# Side-chain swaps in a nanobody against the BET-1 bromodomain

The nanobody in this study was modelled over a surface of helices and loops on the bromodomain of Caenorhabditis elegans bromodomain-containing protein BET-1. Aromatic and aliphatic side chains lay there alongside polar and charged ones.

Target sequence: RHTNKLDYIMTTVLKEAGKHKHVWPFQKPVDAVALCIPLYHERVARPMDLKTIENRLKSTYYTCAQECIDDIETVFQNCYTFNGKEDDVTIMAQNVHEVIKKSLEQA

Starting nanobody (VHH): QLQLVESGGGLVQAGGSMRLSCAASRNDYISDMGWHRQAPGKQRELVAKIFDDIITYADSVKGRFTISRDNTKNTVYLQMNSLKVEDTAVYYCAARLIYYRPNYWGQGTQVTVSS

Modelled complex:
């Protein structure tokens, strides 16, 4: 399904987030093998990343904007769940998450 | 795996300057890079760490040492100015993969500051 809000998320929110220098950890699924973190899938029940969300938007997977927003939230909540408060990747997630929140408020 | 190769150490007089560099093997998962040092009989301590624009220094080196990173080459540098005898140590390059908390370490380079 296409909506004006889903189109805005794809063409503006995710595009602007993709320009952020700290976005790169969140642009692909976490590869627990390559990163040597075998406990990742035990602690993170629903992996999510911005590329998966982009693909879902392109394939009209979402039935409403809130489903997409929930997936976006999951990206950052997974990072907060797996990592410590002061870990570099947590700081990166906070920065990108704030950019996305601001973009969503402008819709 | 990640391999780190340090260069630039040696002997220098107090008050002098020295530049260390550390090149990482190709790995697109590197999050931070930095320098630690170990003086004889002491524990290894953080000297400087860089993650994008976020830089951390040990209090003992603030204002004297500058860390920088070449974003295109996985290379980190440590410019050490106003060197003191107390800076004498083996300096180790350190790097981490994103999400992986343990450091990877270089073999170390000796810095000796003579009075």

All structures and changes in binding were predicted computationally, and none was measured experimentally. Each mutant was made from, and compared with, the current lead, the best design up to that point. Numbering is sequential along each chain and follows no antibody scheme.

## Asp32Ser

Predicted affinity rose with Asp32Ser in CDR1. The starting nanobody could not be placed reliably on the target, whereas the mutant's Ser32 formed a hydrogen bond to target Asp88. A hydroxyl probably suited that carboxylate better than a second negative charge did. This mutant became the current lead.

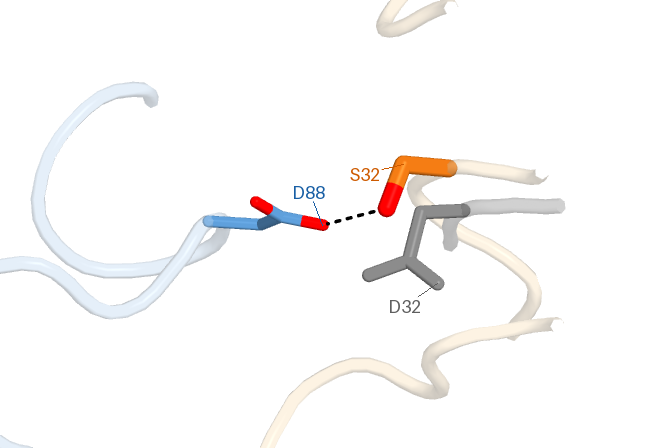
Asp32Ser beside target Asp88, with the old side chain in gray, the new one in orange and the target in blue. These views use one predicted model apiece and draw its polar contacts as dashes; the text follows the consensus of the predictions, so the two can differ.

## Arg101Ala

The CDR3 swap Arg101Ala scored far below the current lead. Arg101 had formed a salt bridge with target Asp87, hydrogen-bonded to the backbone of Phe82 and rested against Asn83. A methyl group offers neither that reach nor that polarity, which may explain why no dependable binding mode emerged. Arginine was retained.

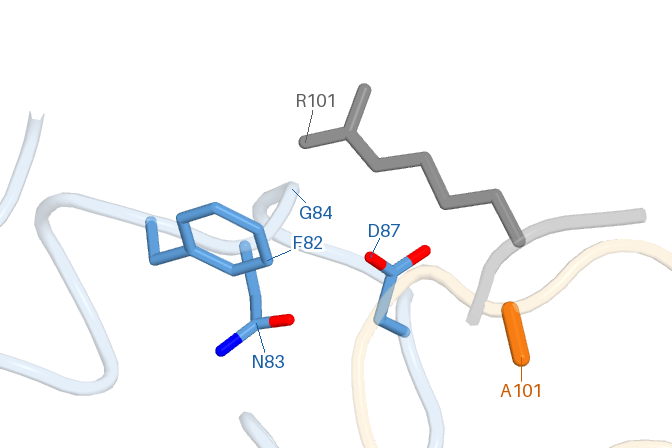
Arg101Ala, laid onto the earlier design's pose, with target Phe82, Asn83, Gly84 and Asp87.

## Ser31Lys

Ser31Lys, in CDR1, was computed to be strongly unfavorable. Ser31 had lain against target Asp88 and hydrogen-bonded to it; with lysine, the arrangement of the complex became uncertain. Although lysine complements aspartate in charge, it was probably too long for so close an approach. Serine stayed.

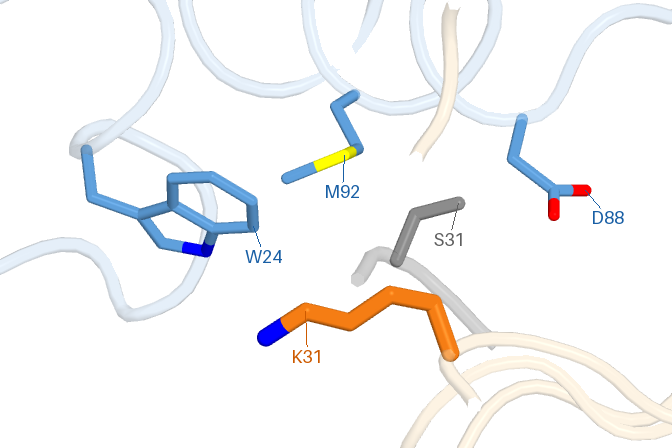
Ser31Lys with target Trp24, Asp88 and Met92.

## Leu97Ile

Predicted binding was improved by Leu97Ile in CDR3. Leucine had made no persistent contact with the target, and isoleucine only grazed target Leu35, too little to explain the gain. Branching nearer the backbone may have helped to shape the loop. The swap joined Ser32 in the current lead.

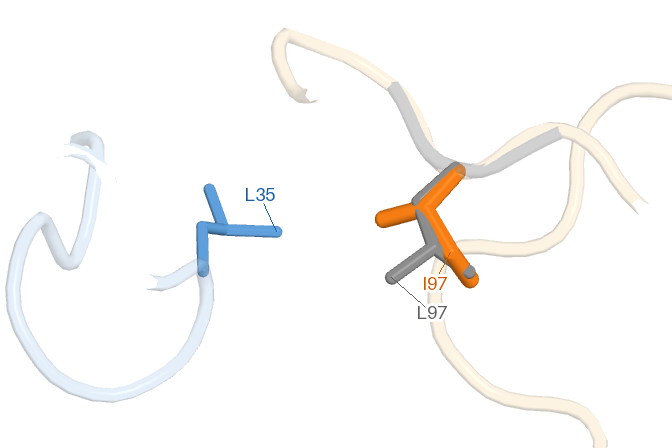
Leu97Ile beside target Leu35.

## Ser31Lys + Asp53Pro

When Ser31Lys was combined with Asp53Pro in CDR2, predicted affinity fell steeply. The pair removed both the hydroxyl that bonded to target Asp88 and the carboxylate that paired with target Lys21, and the nanobody's position was no longer well defined. Since Lys31 alone had been severely unfavorable, the effect of proline could not be judged. Neither swap was kept.

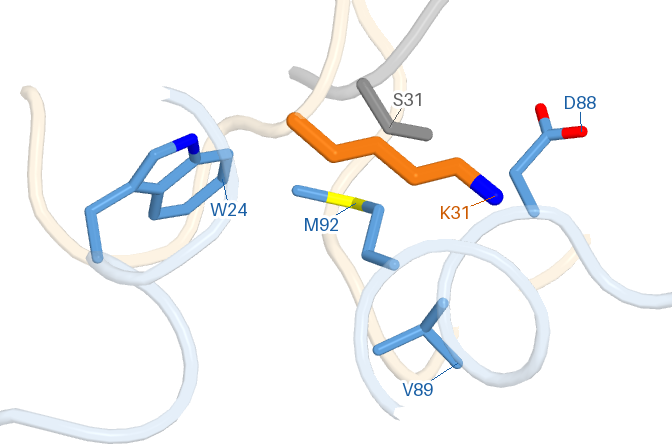
Ser31Lys in the double mutant, with target Trp24, Asp88, Val89 and Met92.

## Asp53Leu + Arg101Gly

Asp53Leu + Arg101Gly scored below the current lead and was set aside. Leu53 merely brushed target Lys21, where aspartate had formed a salt bridge, and Gly101 offered no lasting contact in place of the bridge to target Asp87. Binder Asp52 newly leaned on target His22. The lost charge pairs were a plausible cause, but their shares could not be separated.

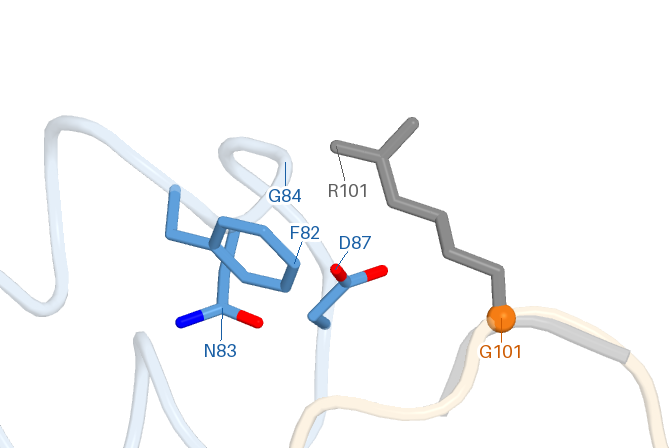
Arg101Gly in the double mutant, with target Phe82, Asn83, Gly84 and Asp87.

## Tyr100Trp

Tyr100Trp in CDR3 greatly reduced predicted binding. Tyrosine had rested on target Cys36, and the larger indole kept that contact while also reaching Ile37. These contacts did not account for the decline. The current lead kept tyrosine.

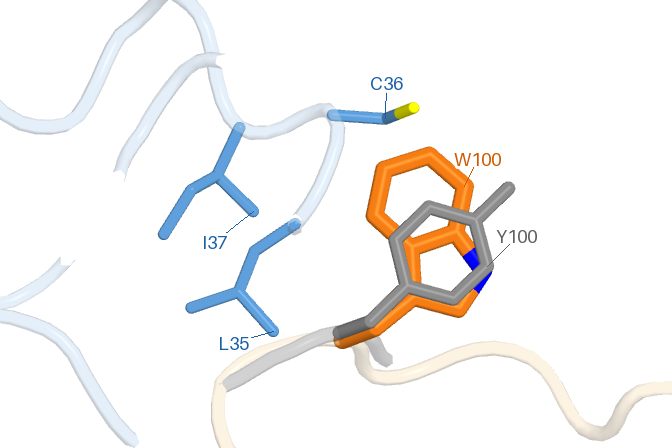
Tyr100Trp with target Leu35, Cys36 and Ile37.

## Tyr29Thr + Phe51Glu

The pair Tyr29Thr + Phe51Glu was computed to be highly unfavorable and was dropped. Tyr29 in CDR1 had covered target Ala34 and Leu35, and Phe51 in CDR2 had lain against target Asp88, Ile91 and Met92. The mutant gave no trustworthy model of the complex. Lost nonpolar surface or a new negative charge near Asp88 could have been responsible, but neither swap was examined alone.

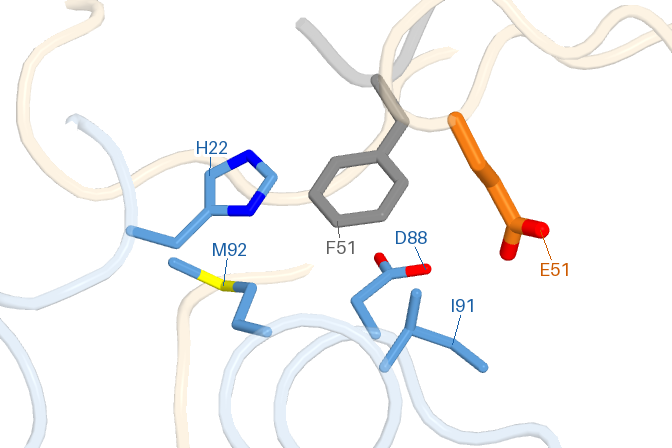
Phe51Glu in the double mutant, with target His22, Asp88, Ile91 and Met92.

## Ile98Leu

With Ile98Leu in CDR3, predicted affinity fell sharply. Both isomers contacted target Trp24, Pro25 and Val89, so any difference there presumably lay in the detailed fit. In the mutant, binder Arg101 also came close to target Arg43, a possible source of repulsion. Isoleucine remained.

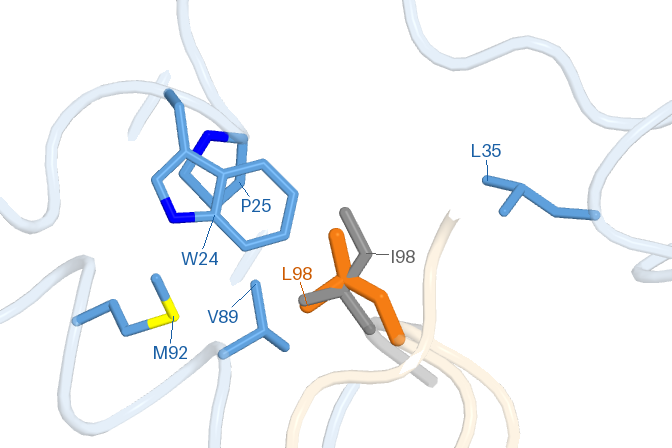
Ile98Leu among target Trp24, Pro25, Leu35, Val89 and Met92.

## Phe51Leu + Arg101His

Phe51Leu + Arg101His scored above the current lead. Leu51 stayed against target Asp88 and Met92 but no longer reached Ile91. His101 gave up the salt bridge to target Asp87, instead settling against Phe82 and hydrogen-bonding to Asn83, roles that a compact polar ring can combine. Target Asp88 also gained a hydrogen bond from the backbone of binder Ser32 and a contact with binder Arg96. This comparison alone could not divide the credit, and both swaps were carried forward.

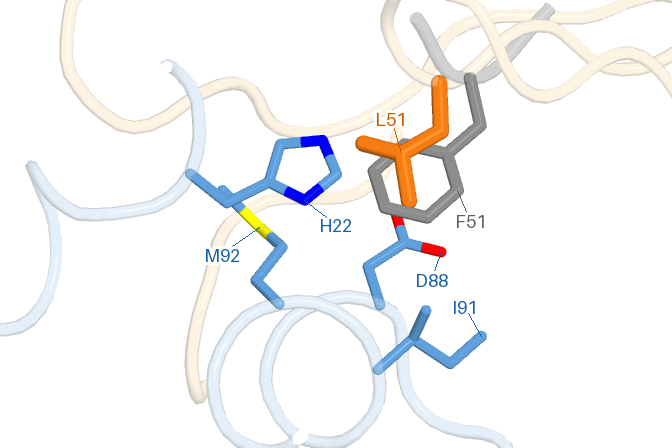
Phe51Leu in the double mutant, with target His22, Asp88, Ile91 and Met92.

## Leu51Phe

The reversion Leu51Phe left predicted binding essentially unchanged. Phenylalanine regained target Ile91 alongside Asp88 and Met92, binder Tyr100 met target Cys36, and binder His101 added a hydrogen bond to the backbone of target Phe82. Since either hydrophobic residue served at position 51, the preceding gain was most likely due to histidine. The current lead kept Leu51.

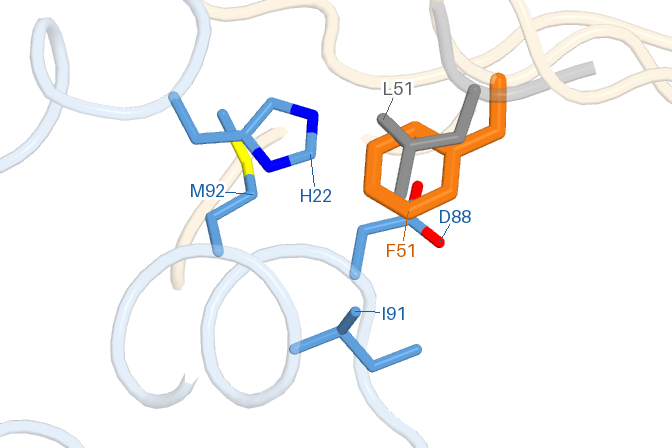
Leu51Phe with target His22, Asp88, Ile91 and Met92.

## Tyr99Thr

A large fall in predicted affinity followed Tyr99Thr in CDR3. Tyrosine had nestled among target Val30, Leu35, Ile37, Phe82, Asn83 and Val89, of which threonine reached only Ile37. Threonine also carries a hydroxyl, but was apparently much too short to fill this mostly hydrophobic pocket. The swap was discarded.

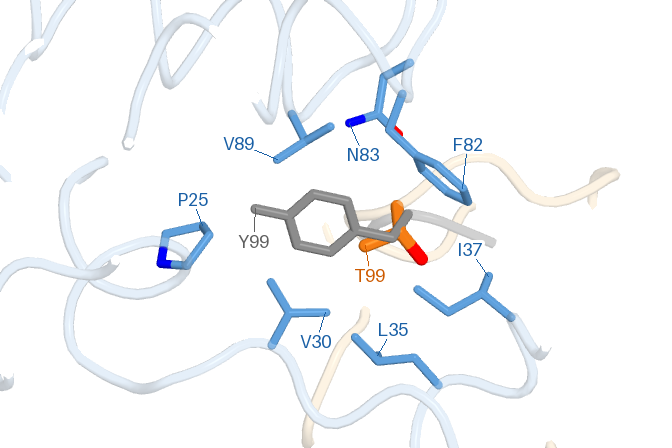
Tyr99Thr among target Val30, Leu35, Ile37, Phe82, Asn83 and Val89.

## Ile98Phe

The Ile98Phe mutant scored far below the current lead and was not kept. Its ring retained target Pro25 and Val89 but exchanged Trp24 for Leu35. Elsewhere, binder Asp52 shifted its packing from target Lys21 to His22, binder Asp53 pressed against Lys21, and binder Arg96 ceased to lie against target Asp88. These scattered changes suggested that the bulkier side chain had disturbed the seating of the nanobody.

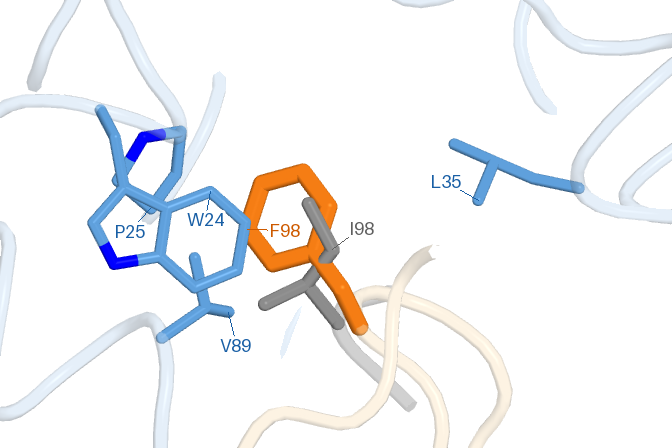
Ile98Phe with target Trp24, Pro25, Leu35 and Val89.

## Ile98Leu alongside Leu51 and His101

Introduced into the lead carrying Leu51 and His101, Ile98Leu reduced predicted binding. Leucine again preserved the contacts with target Trp24, Pro25 and Val89, while binder Asp52 and Asp53 gained packing against target His22 and Lys21, respectively. With binder Arg101 gone, its repulsion could not explain this loss, which pointed to a preference for the shape of isoleucine. Ile98 stayed.

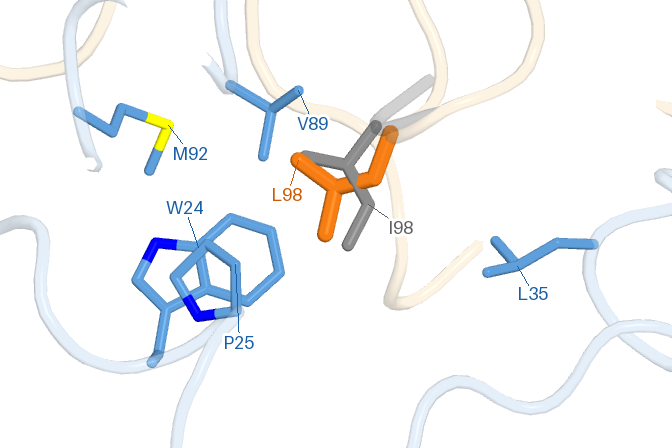
Ile98Leu with target Trp24, Pro25, Leu35, Val89 and Met92.

## His101Leu

His101Leu was computed to be very unfavorable. Histidine had lain against target Phe82 and hydrogen-bonded to Asn83, whereas leucine made only glancing contact with Asp87. Hydrophobic bulk of similar size seemed a poor substitute for a polar side chain, and histidine was retained.

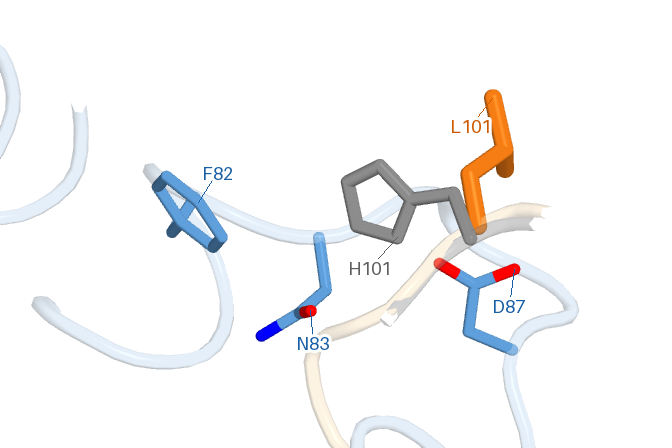
His101Leu with target Phe82, Asn83 and Asp87.

## Ser31Tyr

Predicted binding was greatly reduced by Ser31Tyr. Serine had made a close, hydrogen-bonded contact with target Asp88, but the mutant could not be positioned with any certainty. As with lysine, lack of room was the likely reason, and the swap was rejected.

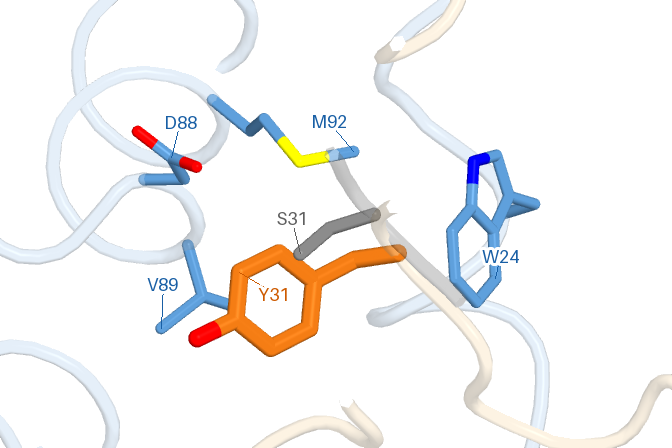
Ser31Tyr with target Trp24, Asp88, Val89 and Met92.

## Asp32Ser + Phe51Leu + Leu97Ile + Arg101His

The best design overall carried these four swaps. It scored far above the starting nanobody, and its interface was predicted with confidence.

Final sequence: QLQLVESGGGLVQAGGSMRLSCAASRNDYISSMGWHRQAPGKQRELVAKILDDIITYADSVKGRFTISRDNTKNTVYLQMNSLKVEDTAVYYCAARIIYYHPNYWGQGTQVTVSS

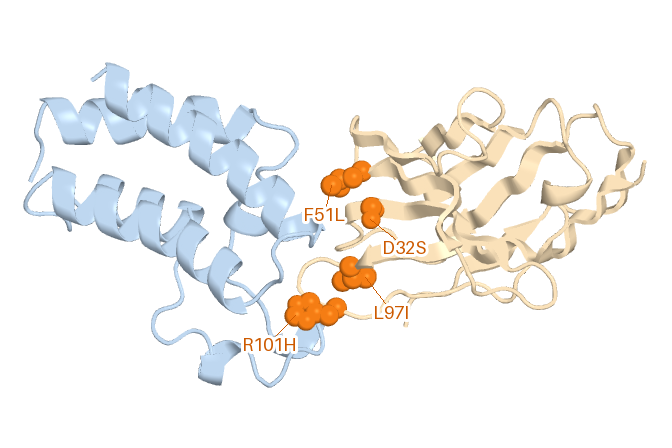
The whole final complex, with the target in pale blue, the binder in pale orange and the side chains that differ from the start as orange spheres.

## What the predictions favored

The predictions favored a hydrophobic center supplied by CDR3. A large aromatic residue, Tyr99, occupied the pocket around target Leu35, Ile37, Phe82 and Val89, and the β-branched Ile98 fitted against target Trp24 and Pro25. Position 101 did best with a polar side chain, preferably histidine meeting target Phe82 and Asn83. Isoleucine at 97 and tyrosine at 100 were preferred for reasons the contacts left unclear, and position 51 accepted leucine or phenylalanine against target Met92.

Around this center, the models favored small hydrogen-bond donors, Ser31 and Ser32, facing target Asp88. Binder Lys49, Arg96 and Asp53 formed salt bridges with target Asp88, Asp87 and Lys21, respectively, although no swap isolated their contributions.

The predictions argued against long or bulky residues at binder position 31, aspartate at 32, leucine or phenylalanine at 98, a short side chain at 99, tryptophan at 100, and small or aliphatic residues at 101. Added contacts alone did not reliably raise predicted affinity; the size, branching and polarity of each side chain appeared to matter more.